Researcher: The target is a cupin from Glaciimonas sp. PCH181.

Target sequence: MEREEFANILLNEGFAEGIVVDKESNGFLDSHVHPFEAKALILSGELSLRVGDTEQLYQPGQVFHLPANTLHSERYGSVGVSYLVGRK

Starting minibinder: NFAFAELLRNPRFRRALKREIRERIREILERAGLGEQIPFVMGRFEDQWDIFENELRREERRAR

Folding the sequences together gives this model.
């Protein structure tokens, strides 16, 4: 999915204006929660999202969706990750 | 004179500062018997840190 298309999806679905988030190479973000729903397009690098016993790898052009109050952890690839995230 | 704002633009300083703040927050919560709040508090901290870094990146683009 292209960035402009994704930004229009965020707008149409009532997400806040997307922000770009960059994470460091080989980084790890331990289990946490957010009070908002998140939808994010991977721009570069890789992100592995773990929810419970399920882990999913996301690569450029892929979108992840995380419901509000979902406990998760994140691991970033060898070049980190950059993604455009909308929060609702 | 080396302002704190200039240090925050240094990625190595910023990463180290974030790590120290996260460790300290965790310690305070554990000591207060609020360990079950850690995922919630750390999530909110991360949310605000993401916004902060996005603003720094925007400022750097405008300054060029």
């Amino acid at each position: 999915m292209e960035r402009e298309e994704f930004a229009n999806i965020l707008l149409n679905e009532g997400f806040a204006e997307g922000i770009v988030v960059d994470k460091e190479s080989n980084g790890f973000l331990d289990s946490h929660v957010h009070p908002f729903e998140a939808k994010a397009l991977i721009l570069s690098g890789e992100l592995s999202l773990r929810v419970g016993d399920t882990e999913q790898l996301y690569q450029p052009g892929q979108v992840f969706h995380l419901p509000a109050n979902t406990l998760h952890s994140e691991r970033y690839g060898s070049v980190g990750v950059s993604y455009l995230v909308g929060r609702k | 004179n080396f302002a704190f704002a200039e240090l925050l633009r240094n990625p190595r300083f910023r990463r180290a500062l974030k790590r120290e703040i996260r460790e300290r927050i965790r310690e305070i919560l554990e000591r207060a018997g609020l360990g079950e709040q850690i995922p919630f508090v750390m999530g909110r901290f991360e949310d605000q840190w993401d916004i902060f870094e996005n603003e720094l990146r925007r400022e750097e683009r405008r300054a060029r």

All structures and binding outcomes here are computed, with no measured affinities behind them.

The first candidate makes two substitutions in the binder's third helix, R44Q and E46R. How does it fare?

Modeller: It is strongly disfavored by the calculation. Originally, binder Arg44 rests against target Pro35, while Glu46 forms a salt bridge with target Lys23 and touches Leu29. The candidate has no reliable pose. Placing a positive charge beside Lys23 is a plausible cause, though the two substitutions cannot be separated.

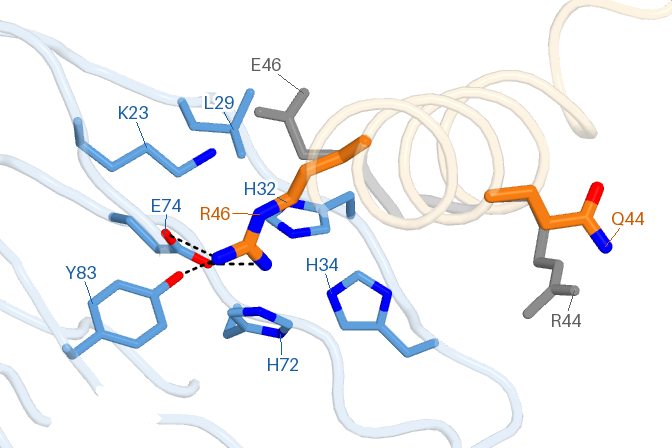
R44Q and E46R near target Lys23, Leu29 and His32, with old side chains gray, new ones orange and target residues blue. Only one of the repeated predictions is pictured each time, with dashes for its possible hydrogen bonds; the text follows the consensus of the predictions, so the two can differ.

Researcher: What about P39G with D47E, in the same helix?

Modeller: Predicted affinity decreases sharply. Binder Pro39 lies against target His32 and Leu71, and makes a backbone hydrogen bond with Val33. Binder Asp47 hydrogen-bonds to target His34, sits against Phe36 and has a backbone-mediated bond with Arg87. Glycine removes the proline ring and glutamate lengthens the acid's reach; either might explain why no dependable complex emerges.

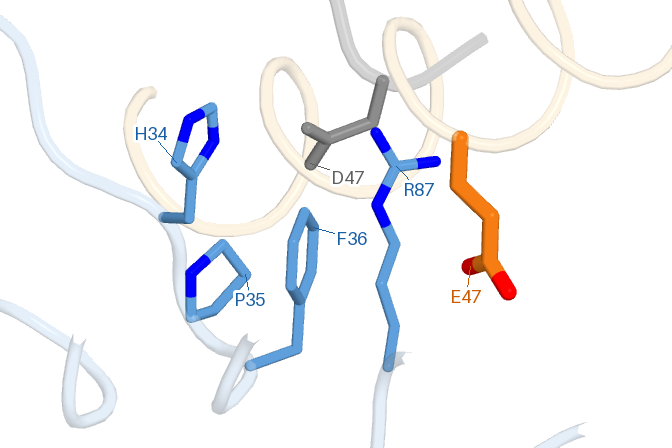
D47E beside target His34, Pro35, Phe36 and Arg87.

Researcher: And G43E together with E46R?

Modeller: The calculation heavily disfavors it. Binder Gly43 just grazes target His32, Val33 and His34, so a glutamate may have no room there. Arg46 again gives up the acid that pairs with target Lys23. The binder cannot be placed with confidence.

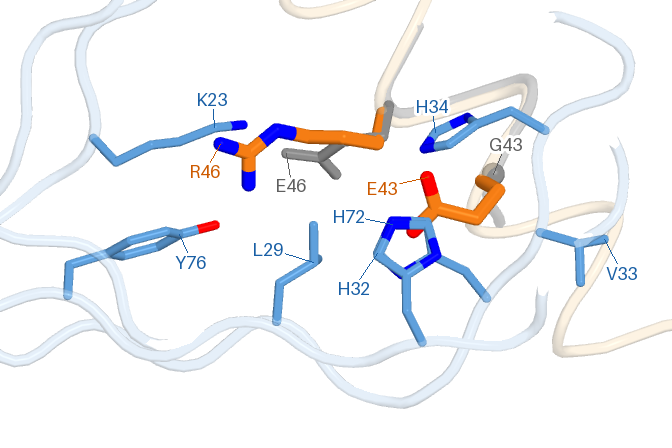
G43E and E46R, overlaid on the earlier design's pose, near target Lys23, His32, Val33 and His34.

Researcher: Suppose the pair is G43S and R44Y.

Modeller: Predicted affinity falls a long way, and the binding position becomes uncertain. Serine adds a side chain facing the target's His32 to His34 loop, while tyrosine puts a rigid ring where flexible Arg44 meets target Pro35. Crowding at either site is possible.

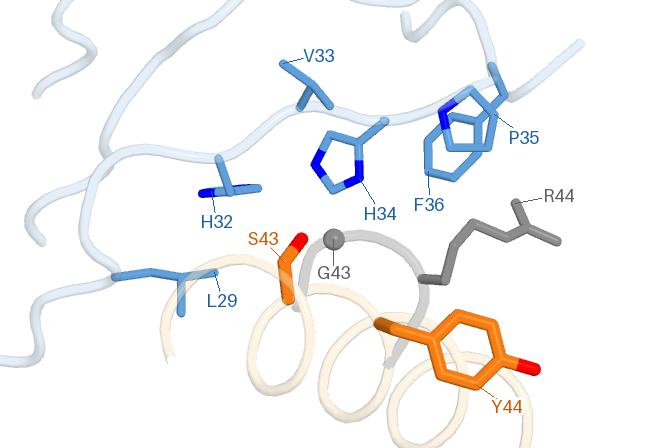
G43S and R44Y by target His32, Val33, His34 and Pro35.

Researcher: What does D50L do alone?

Modeller: It brings a large decrease in predicted affinity. Binder Asp50, in the third helix, touches target Val21 and forms salt bridges with Lys23 and Arg87. Leucine cannot pair with those charges, and its shape may fit poorly between them. No convincing pose remains.

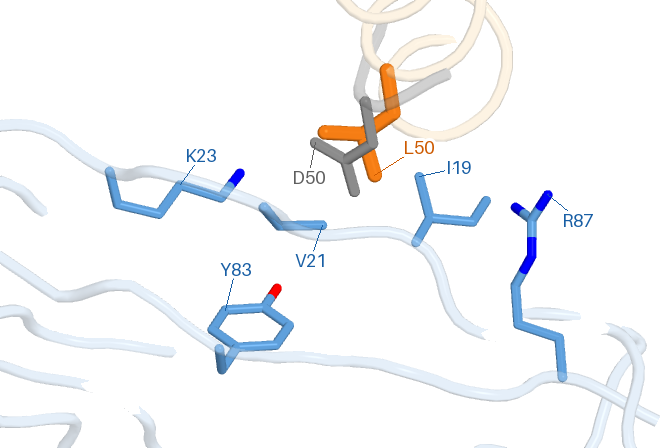
D50L among target Val21, Lys23 and Arg87.

Researcher: How about D50E with its neighbor I51D?

Modeller: Predicted affinity increases, and this becomes the running best. Glu50 keeps both salt bridges and the contact with target Val21. Binder Ile51 only brushes target Ile19 and Arg87, whereas Asp51 forms a salt bridge with Arg87. That extra charge pair probably outweighs the lost hydrogen bond from binder Asn54 to the target's Val20 backbone, but neither substitution is tested alone.

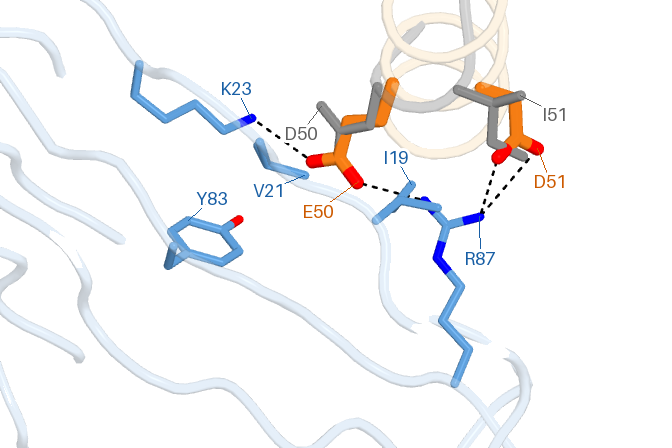
D50E and I51D near target Ile19, Val21, Lys23 and Arg87.

Researcher: Building on that, what happens with P39Y and E50W?

Modeller: The candidate is strongly disfavored by the calculation. Large aromatics replace the compact proline against target His32 and Leu71, and the glutamate between Lys23 and Arg87. With no trustworthy pose, excess bulk is only a guess.

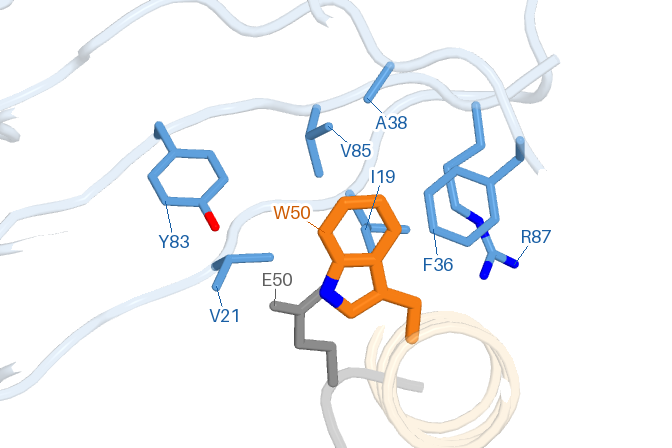
E50W near target Ile19, Val21, Tyr83 and Arg87.

Researcher: What about R15F, in the binder's second helix?

Modeller: Predicted affinity is essentially unchanged, so the running best stays. Arg15 has a salt bridge with target Glu24; Phe15 instead lies against Lys23 and Glu24. Elsewhere, binder Arg22 gains contact with target Leu29 and Asp47 regains its bond with Arg87, while binder Arg26 loses a salt bridge with target Asp30. The gains and losses appear to cancel.

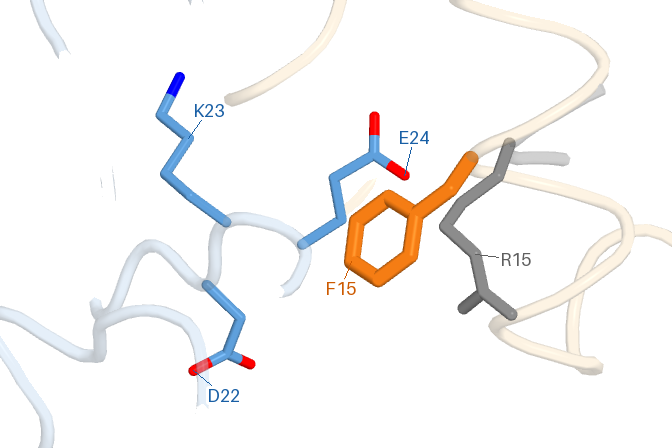
R15F beside target Asp22, Lys23 and Glu24.

Researcher: And E46Y combined with E50N?

Modeller: Predicted affinity drops steeply. Tyr46 touches target Leu29 and His32 and hydrogen-bonds to Asp30, but Asn50 only skims Val21, Asp22 and Lys23. The salt bridges from both positions vanish and the binder shifts. Its Pro39 gains contact with target Val33, while Arg44 leaves Pro35 and Asp47 stops resting on His34. The new contacts seem a poor exchange for the old arrangement.

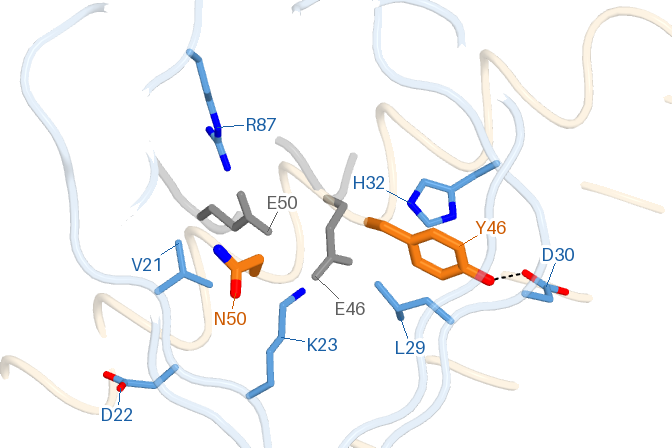
E46Y and E50N near target Val21, Lys23, Leu29, Asp30 and His32.

Researcher: How does R22N with E50K fare?

Modeller: It is disfavored by a wide margin in the calculation. Binder Arg22, in the second helix, pairs with target Asp30 in the running best, and asparagine lacks the charge for that. Lys50 would probably repel target Lys23 and Arg87. No pose is reliable enough to check either idea.

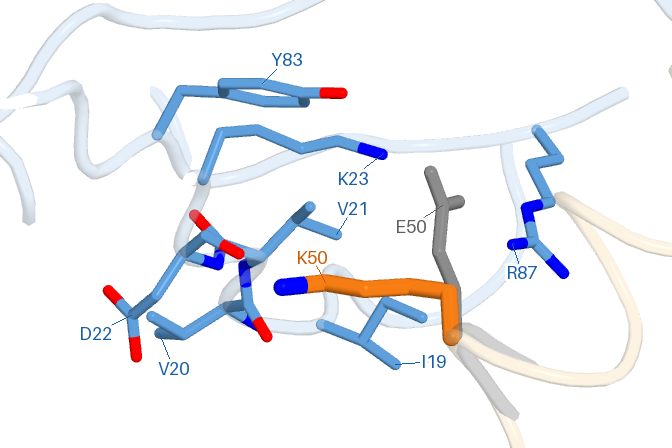
E50K, overlaid on the earlier design's pose, near target Val21, Lys23 and Arg87.

Researcher: What about P11K in the second helix and M42I in the third?

Modeller: The calculation favors the pair, and both are carried into the running best. Binder Pro11 has no lasting target contact, while Lys11 lightly touches target Asp22, an opposite charge. Met42 grazes target His32; Ile42 grazes Leu29 too. The contacts of binder Arg22, Arg26 and Asp47 change as they do with R15F, which gave no gain, so the contacts don't clearly explain this one.

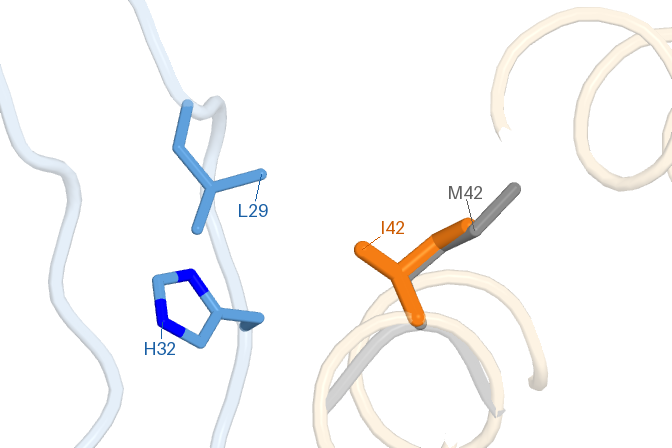
M42I beside target Leu29 and His32.

Researcher: What does G43S do by itself?

Modeller: Predicted affinity decreases greatly, leaving no credible pose. Even a small side chain is enough here, which suggests that glycine lets the helix approach target His32, Val33 and His34 closely. That could also account for both earlier candidates that replace Gly43.

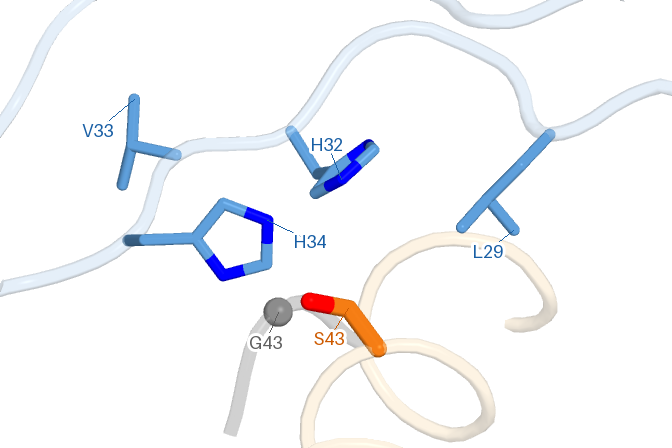
G43S facing target His32, Val33 and His34.

Researcher: And E50R alone?

Modeller: It is heavily disfavored by the calculation, with no settled placement. A long, positive side chain replaces the acid bridging target Lys23 and Arg87. Repulsion and crowding are likely reasons, consistent with the Lys50 candidate.

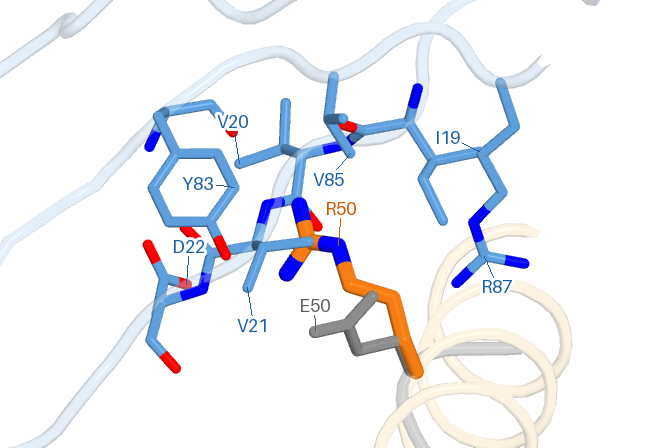
E50R, overlaid on the earlier design's pose, near target Val21, Tyr83 and Arg87.

Researcher: Suppose we take E46L with D51Q.

Modeller: Predicted affinity is much lower, and the pose is unresolved. Leucine might still touch target Leu29, but it cannot replace Glu46's salt bridge with Lys23, nor can glutamine replace Asp51's with Arg87. Losing both acids presumably leaves this positive patch poorly matched.

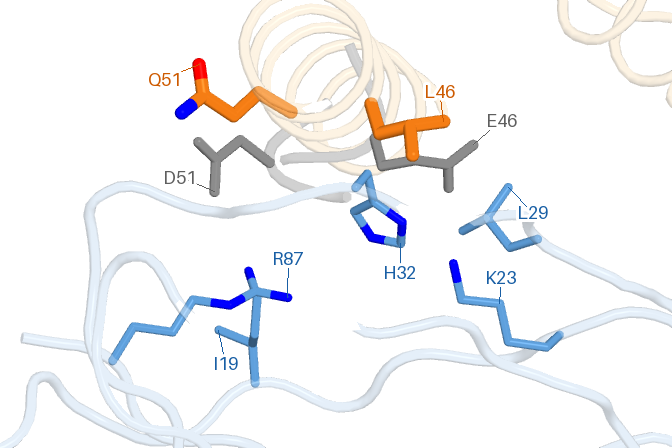
E46L and D51Q near target Lys23, Leu29 and Arg87.

Researcher: What about P39Q and E50N?

Modeller: The calculation strongly disfavors them. Glutamine removes the ring that sits against target His32 and Leu71, and asparagine removes the charge facing Lys23 and Arg87. No clear pose appears, and the effect cannot be assigned to either substitution.

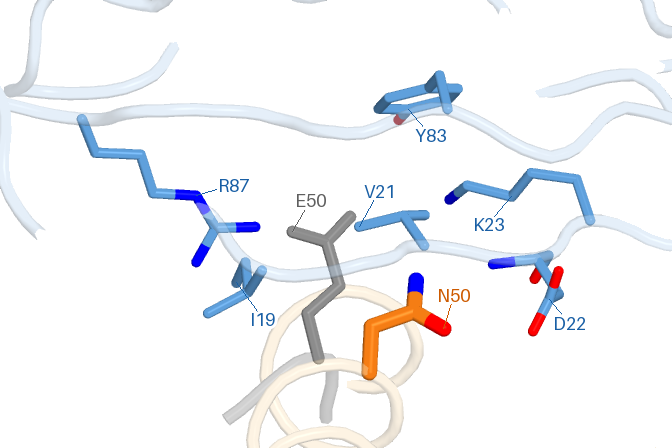
E50N among target Val21, Lys23 and Arg87.

Researcher: How do K11R and R22Y compare with the running best?

Modeller: Predicted affinity decreases, though less drastically. Arg11 brushes target Asp22 as lysine does, Tyr22 keeps arginine's contact with target Leu29, and binder Ile42 settles more firmly against target His32. These contacts don't explain the decline.

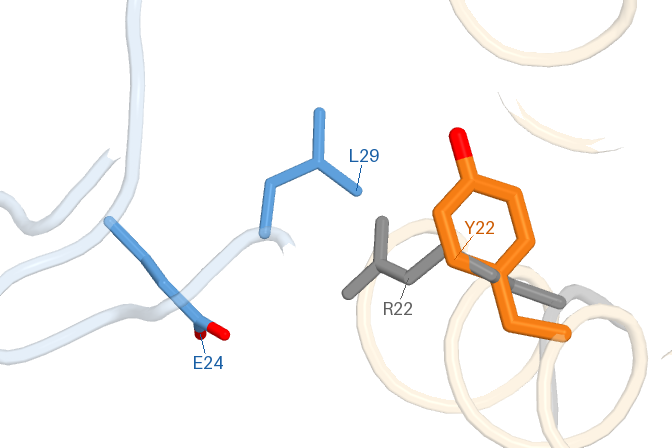
R22Y near target Glu24 and Leu29.

Researcher: And E50V?

Modeller: Predicted affinity stays about level, and the running best keeps Glu50. Valine retains the contact with target Val21 but loses both salt bridges, so an acid is not indispensable here. Perhaps its compact shape fits while binder Glu46 and Asp51 satisfy the nearby charges. The Leu50 candidate has a larger side chain and lacks Asp51, and either difference could matter.

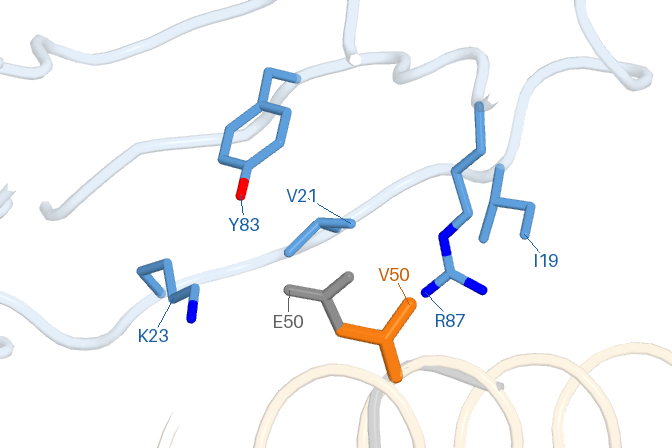
E50V among target Val21, Lys23 and Arg87.

Researcher: What does R15F do now that Lys11 and Ile42 are present?

Modeller: Predicted affinity increases, and it joins the running best. In this background, Arg15 touches target Glu24 without a salt bridge, while Phe15 spreads across Asp22, Lys23 and Glu24. The ring seems to gain surface with no charge pair to surrender, which may explain why the same substitution is neutral earlier.

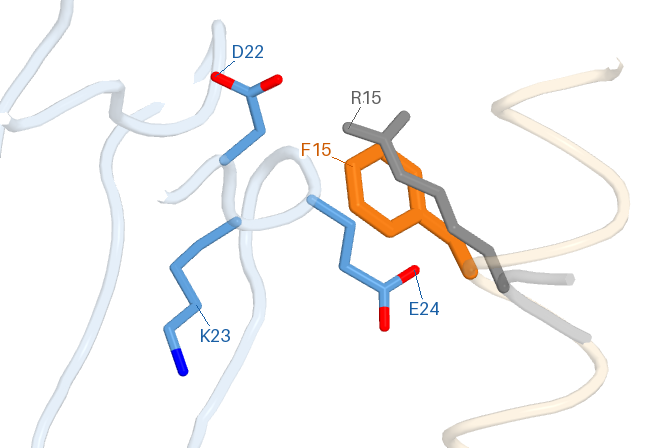
R15F against target Asp22, Lys23 and Glu24.

Researcher: Which design is best overall?

Modeller: That one, carrying P11K, R15F, M42I, D50E and I51D. Its predicted affinity is far above the starting design's, and its interface is modelled with confidence.

Final sequence: NFAFAELLRNKRFRFALKREIRERIREILERAGLGEQIPFVIGRFEDQWEDFENELRREERRAR

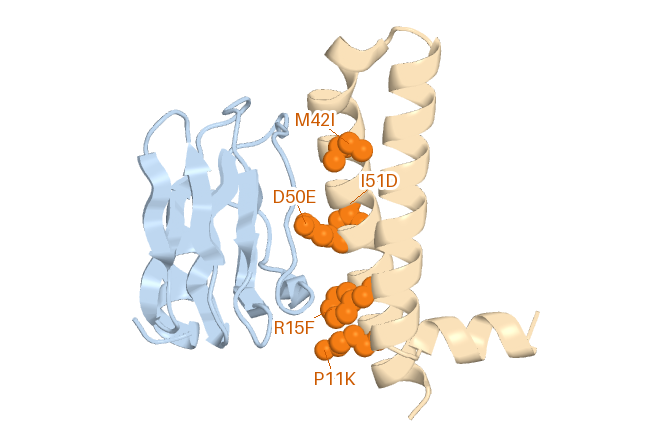
The final complex, with the target pale blue, the binder pale orange and side chains that differ from the start as orange spheres.

Researcher: So what does this target want from a binder?

Modeller: The predictions favor a third helix that presents acids to target Lys23 and Arg87, through Glu46, Glu50 and Asp51, with Asp47 hydrogen-bonding to target His34. Position 50 also tolerates compact valine against target Val21.

Along the target's His32 to Pro35 loop, they favor glycine at binder position 43, flanked by Pro39, Phe40 and Arg44, although only the glycine is tested alone. Farther along the helix, Asn54 touches target Ile19, and Arg57 engages Val20 and Asp22.

On the second helix, they favor an aromatic ring at position 15 in the final background, where Lys11 pairs with target Asp22, Arg19 pairs with Glu24, and Arg22 rests on Leu29.

The calculations argue against even a small side chain at 43 and against positive charge at 50. Candidates with bulky hydrophobic residues or asparagine at 50 are also disfavored, as is every one that replaces Pro39 or Glu46, though most of that evidence comes from paired substitutions.